# Changing a nanobody against a Bacteroidales DUF3791 protein

The target was a DUF3791 domain-containing protein from Bacteroidales: MTLTEGQIEIMKEDISAKLICLLMQNWHFSQQEAVDILYNSDTFNRLQDEQTGLFYQSAGYVYSYLQQELTTGDYRR

The starting binder was a 115-residue nanobody: QLQLVESGGGLVQAGGSMRLSCAASRNIDKYLIGWHRQAPGKQRELVAKILGTYTDYADSVKGRFTISRDNTKNTVYLQMNSLKVEDTAVYYCAAKKEGRDAAYWGQGTQVTVSS

Computed backbone of the complex, before any changes:
Amino acid sequence: MTLTEGQIEIMKEDISAKLICLLMQNWHFSQQEAVDILYNSDTFNRLQDEQTGLFYQSAGYVYSYLQQELTTGDYRR
Amino acid sequence: QLQLVESGGGLVQAGGSMRLSCAASRNIDKYLIGWHRQAPGKQRELVAKILGTYTDYADSVKGRFTISRDNTKNTVYLQMNSLKVEDTAVYYCAAKKEGRDAAYWGQGTQVTVSS
């Protein structure tokens, strides 16, 4: 059975929540800061782009893109 | 290890401007960089921080201070405009790596704002 649009949105939201927690834990950001960082990132844009398939991946995998983007400005590697 | 050296402090009239520099001994791309200040008899407080393109400021300095970085020079700047007497403090640069508790600190630079 293929995933519905609703199921995909839930997967994206679950990953997003976990990414916010990781930012707070690893950088000691507040919740509002972590939300702002994530929602303005290229990594988040790619998570929303269903052609990337990032919503199938673990939060840790997606966080590696965000981590690289924050420290090098390049989310790809 | 990472060494941080602040410069650019001094005496300035209220309403004036000043730019502080924090020069790092090596690449700082992967560090959260912050400017802190400590006024006489007060605890040290965060003023501004930068990680990549993310910046944030203490409420007391929003709209007046701007943090920026030049990675080609391993330097972070604090542009301070519309200075007030209450901005008088020793300003410190700090750098923190992801997942680390300890930060590297500079020696501080004195900023004195006269009325």

The site combined target helix residues, including W27, E33, I37, Y63, Q67, L70 and T71, with loop residues such as H28 and F29. Initially, the binder's L32, L51 and Y54 covered its hydrophobic side chains, while binder K49 and E98 made polar contacts.

Numbering is sequential along each chain and follows no antibody scheme. All structures and binding effects were computed rather than measured.

## 1. D29Y

Binder D29, in CDR1, only grazed target T71. The D29Y variant was predicted to bind much like the starting design. Tyrosine rested more fully against T71, but the added contact brought no evident benefit, and the start remained the running best.

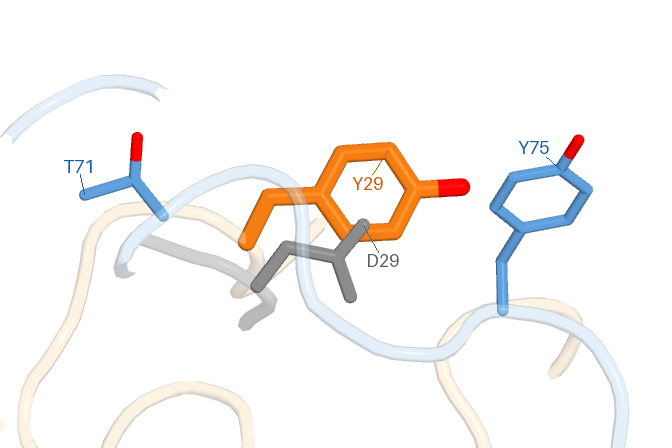
D29Y beside target T71 and Y75, with the old side chain gray, the new one orange and target residues blue. Dashes in these pictures mark polar contacts in a single prediction; only those that persist from model to model count as bonds in the text.

## 2. K96L

Binder K96, in CDR3, hydrogen-bonded to target H28. The predicted effect of K96L, judged against the running best, was an improvement. Leucine lay against target W27 and H28, and binder R100 gained a backbone hydrogen bond to H28, although binder Y54 lost its packing with target E33. A nonpolar side chain probably suited the two rings better than a charged one. The change was kept.

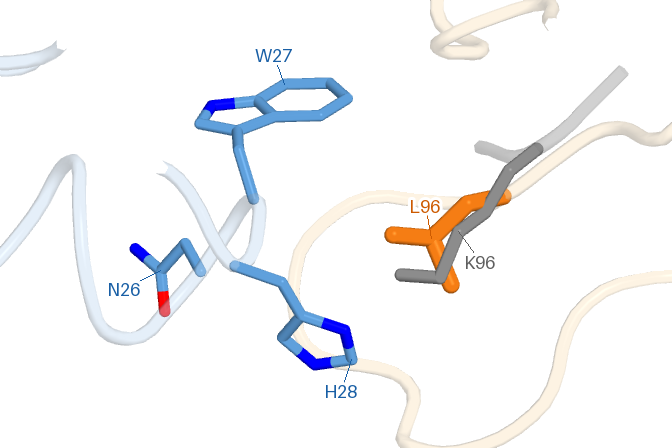
K96L with target N26, W27 and H28.

## 3. T53G

Binder T53, in CDR2, made only marginal contact with target L70. The T53G variant was modelled as binding more tightly than the running best. Glycine had equally little contact, but neighboring Y54 regained its packing with target E33. Greater backbone freedom may have helped the loop settle. The change was carried forward.

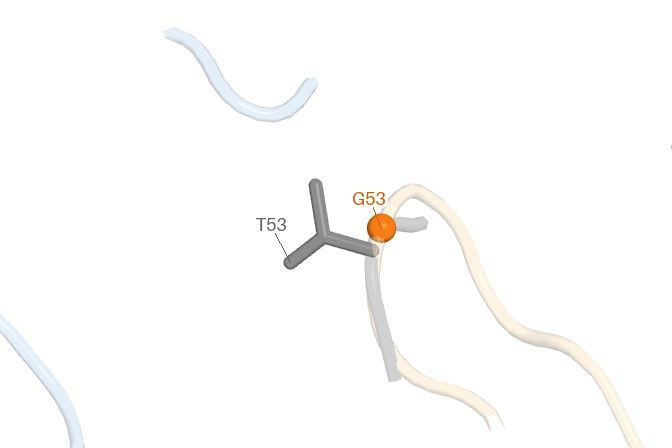
T53G, with no target residue near enough to be drawn.

## 4. K30G, Y54F and R100E

Binder K30, in CDR1, leaned on target T71. Binder Y54 lay against target F29, E33 and I37 and hydrogen-bonded to E33, while R100 in CDR3 made a backbone hydrogen bond to target H28. This candidate was expected to associate less readily than the running best and was dropped.

G30 only brushed target W27 and T71, F54 lost the E33 contacts, and E100 kept the backbone bond. Binder G52 gained a backbone bond with target L70. Lost packing may have contributed, but no single change could be blamed.

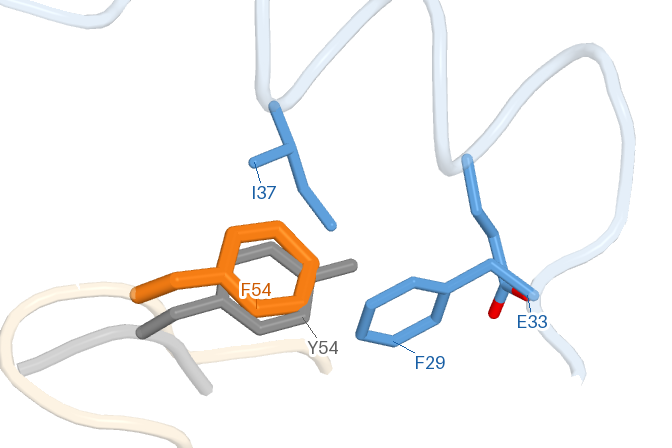
Y54F with target F29, E33 and I37.

## 5. D29T and D56N

Binder D29 scarcely reached target T71, and D56 in CDR2 held its negative charge close to that of target E33. Together, the changes strengthened predicted binding. T29 and N56 made only light contact with the same respective partners. Replacing an acid with a neutral amide plausibly relieved repulsion from E33, although D56N was not tested alone. Both changes were kept.

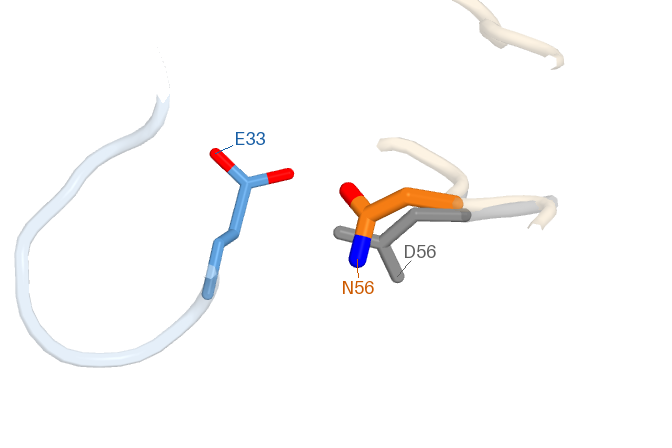
D56N beside target E33.

## 6. K30P, I33V and Y54F

Binder K30 rested on target T71, and binder I33 had no lasting target contact. Binder Y54 now lay against target F29, I37 and Y75 and hydrogen-bonded to E33. The computed outcome for engagement of the target was an improvement, and all three changes entered the running best.

P30 retained the T71 contact, while F54 gave up the hydrogen bond but fitted against all four target residues. Binder T29 gained packing with target T72, and binder E98 lost its hydrogen bond to target N26. Proline may have steadied CDR1. Because Y54F also appeared in the unsuccessful candidate 4, its own contribution remained uncertain.

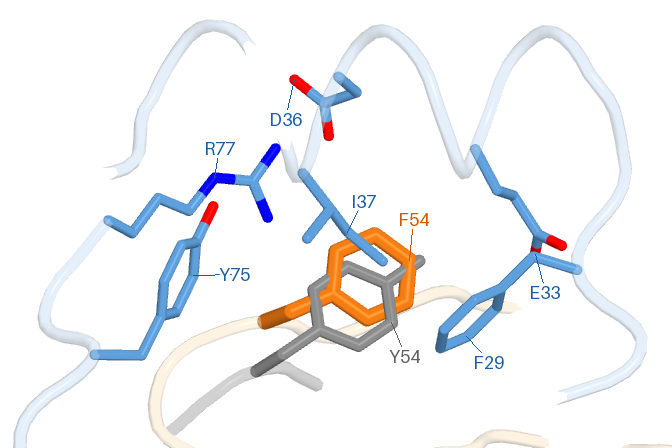
Y54F among target F29, E33, D36, I37, Y75 and R77.

## 7. K97Q

Binder K97, in CDR3, skimmed target N26 and W27. The K97Q variant was predicted to be about equal to the running best in binding. Glutamine was just as peripheral, suggesting that the charge mattered little here. The change was not kept.

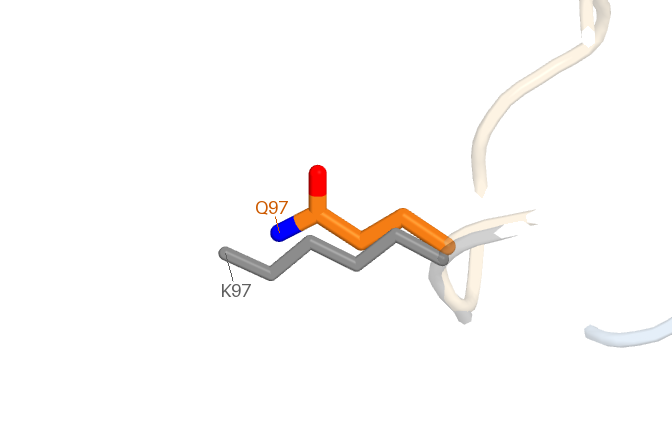
K97Q, with no target residue within drawing range.

## 8. A103P

Binder A103, in CDR3, had no persistent contact with the target. The modelled effect of A103P on binding was roughly neutral. Proline made no steady contact either, and the loop apparently tolerated its restricted backbone. Alanine was retained.

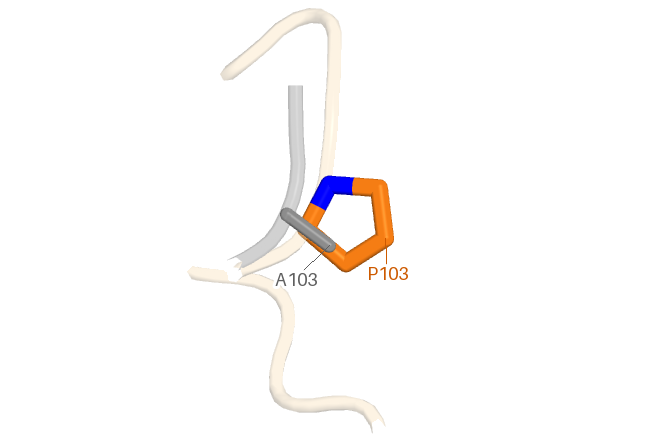
A103P, with no target residue close enough to appear.

## 9. F54H

Binder F54 nestled among target F29, E33, I37 and Y75. The F54H variant was predicted to bind less tightly than the running best. Histidine kept I37 and reached target N40 but lost the other partners. Its smaller, more polar ring probably suited this largely hydrophobic patch less well, and phenylalanine stayed.

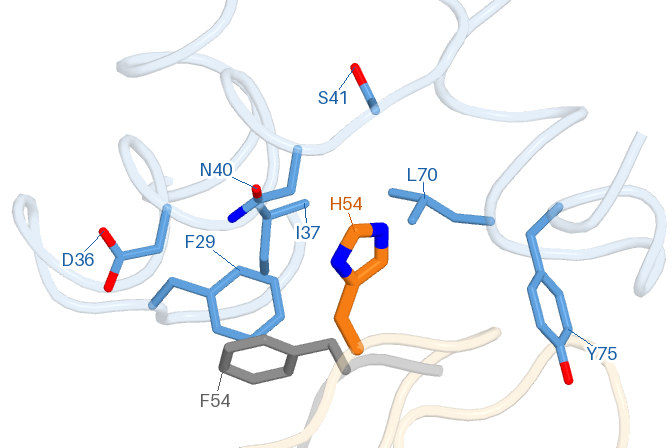
F54H with nearby target residues, including F29, I37, N40 and Y75.

## 10. L32F, G53E and F54E

Binder L32, in CDR1, lay against target W27 and F29. Binder G53 shared a backbone hydrogen bond with target Y75, and F54 contacted target F29, E33, I37 and Y75. This candidate was expected to associate far less readily than the running best and was discarded.

It could not be placed reliably on the target, so its contacts were unknown. Crowding at position 32, lost flexibility at 53 and new negative charge near target E33 were all possible causes.

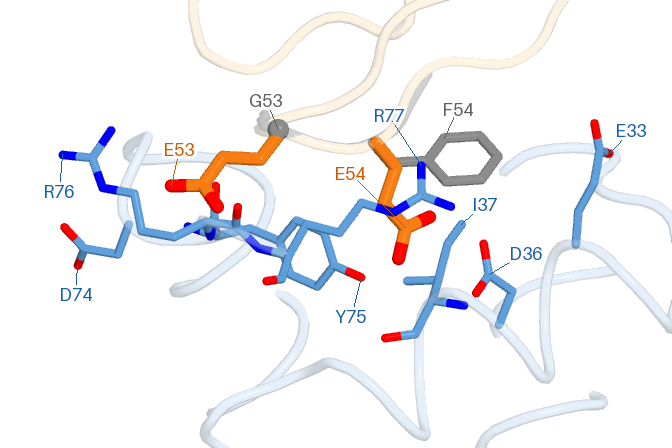
F54E and G53E laid onto the earlier design's pose, near target residues including E33, I37 and Y75.

## 11. G99T

Binder G99, in CDR3, formed a backbone-to-backbone hydrogen bond with target N26. G99T weakened predicted binding and was rejected. Yet threonine kept that bond and added packing against N26, while binder E98 gained hydrogen bonds to target N26 and W27. The contacts did not explain the loss.

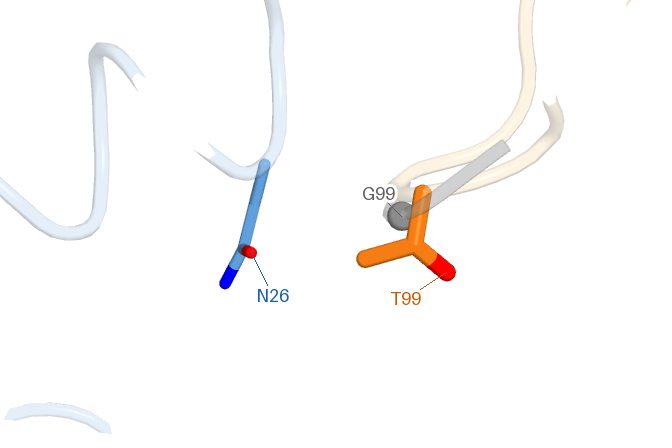
G99T beside target N26.

## 12. K49N

Binder K49, in CDR2, formed a salt bridge with target E33. The computed outcome of K49N for engagement was a loss. Asparagine hydrogen-bonded to E33, as did binder N56, and binder E98 bonded to target N26. However, binder G53 lost its bond to target Y75, and F54 lost its packing with target F29 and Y75. The charge pair probably helped position CDR2 in a way that neutral hydrogen bonds could not. Lysine was retained.

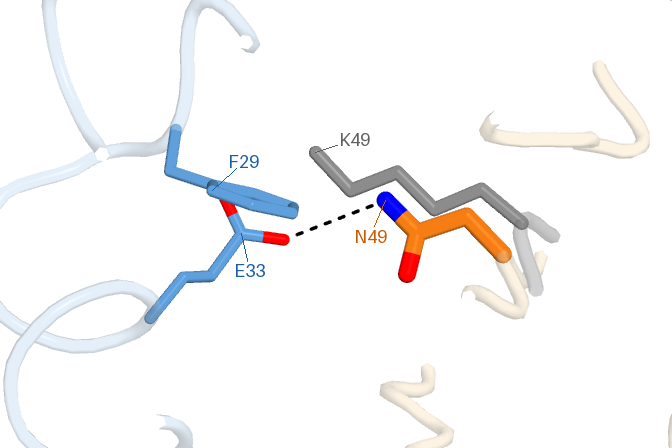
K49N with target F29 and E33.

## 13. P30H and E98S

Binder P30 rested on target T71. Binder E98 stretched across target N26, W27, Y63 and Q67, hydrogen-bonding to the last two. The variant was predicted to be a far weaker binder than the running best and was set aside.

H30 kept the T71 contact and added a hydrogen bond, but S98 retained only the W27 packing and the Q67 bond. Contacts with target T72 and Y75 also disappeared. Serine's shorter reach was a likely cause, though the two changes were not separated.

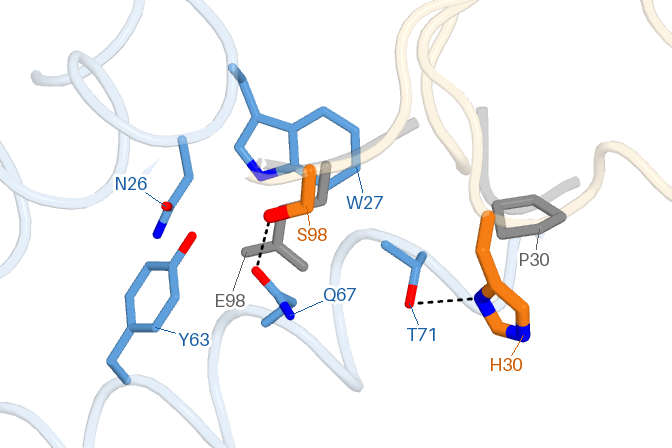
E98S and P30H with target N26, W27, Y63, Q67 and T71.

## 14. T55D, K97N and G99L

Binder T55, in CDR2, grazed target R77, binder K97 brushed target N26 and W27, and binder G99 bonded to the N26 backbone. The predicted effect on binding was a large reduction, and none of the changes was kept.

D55 and N97 remained marginal, while L99 had no steady target contact. Binder N56 and E98 gained hydrogen bonds to target E33 and N26, respectively. Losing the backbone bond at 99 may have mattered, but the other changes could also have contributed.

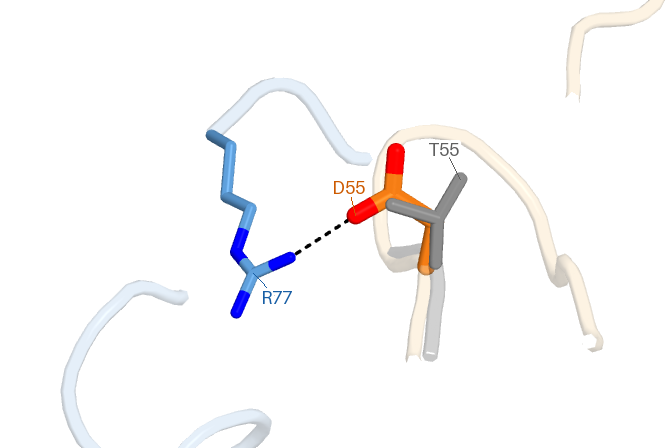
T55D beside target R77.

## 15. T29L, L32P and N56T

Binder T29 lay against target T72, L32 against target W27 and F29, and N56 just within reach of target E33. This candidate was modelled as binding far less tightly than the running best and was dropped. No dependable bound arrangement emerged. Proline may have distorted CDR1 and removed hydrophobic contact. Candidate 10 also replaced L32 and fared similarly, although neither isolated that position.

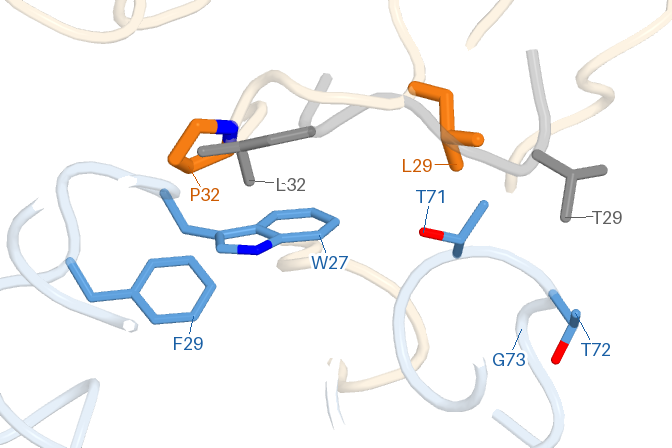
L32P and T29L with target W27, F29, T71, T72 and G73.

## 16. T29S, G99F and R100K

Binder T29 contacted target T72, G99 bonded to the backbone of target N26, and R100 by now only skimmed target H28. The variant was expected to associate about as readily as the running best, which stayed unchanged.

S29 hydrogen-bonded to the backbone of target T71, F99 kept the N26 bond and added packing, and K100 made a backbone bond to H28. Further hydrogen bonds formed to target N26, H28 and L70, but binder P30 lost its packing with T71, and CDR2 its contacts with target Y75. Gains and losses may have cancelled. In this combination, position 99 accepted a bulky residue.

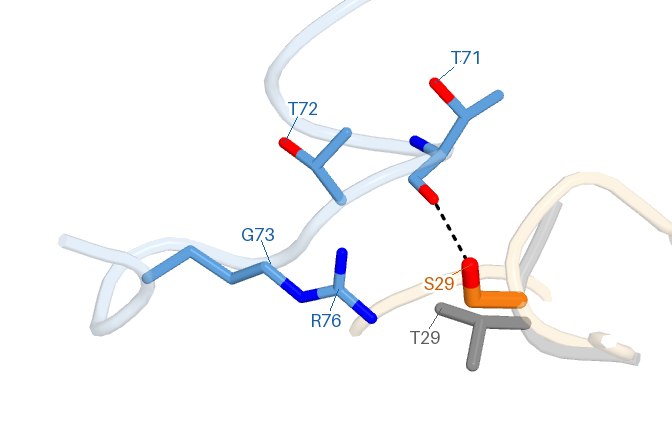
T29S with target T71, T72, G73 and R76.

## The best design and what the target wants

Candidate 6 was the overall best, carrying D29T, K30P, I33V, T53G, Y54F, D56N and K96L. Its interface was modelled with confidence, and its predicted binding was far better than that of the start.

Its sequence was: QLQLVESGGGLVQAGGSMRLSCAASRNITPYLVGWHRQAPGKQRELVAKILGGFTNYADSVKGRFTISRDNTKNTVYLQMNSLKVEDTAVYYCAALKEGRDAAYWGQGTQVTVSS

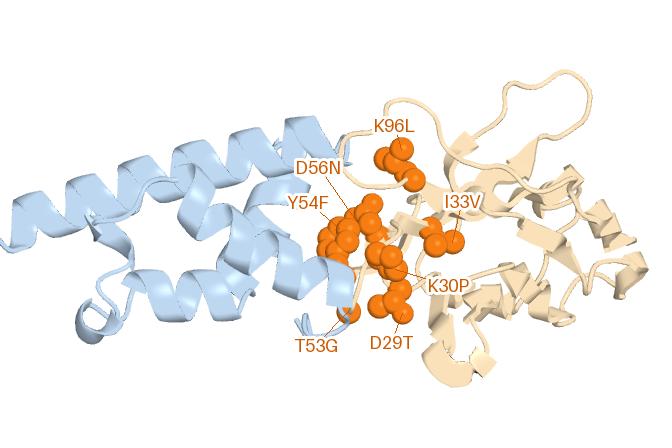
The final complex, with the target pale blue, the binder pale orange and side chains that differ from the start as orange spheres.

The predictions favored a hydrophobic center, with binder L32, L51 and L96 around target W27, and F54 against target F29, I37 and Y75. They also favored long charged side chains at two binder positions: K49 to pair with target E33, and probably E98 to reach target Y63 and Q67. Glycine did better than threonine at both 53 and 99, where the backbone made the hydrogen bonds. Binder T29 and P30 covered target T72 and T71, while positions 97 and 103 tolerated the single changes tried.

The predictions argued against polar replacements for F54 and against removing the K49 salt bridge. Less directly, the combined changes argued against replacing L32, shortening E98 or leaving an acid at binder position 56, next to target E33.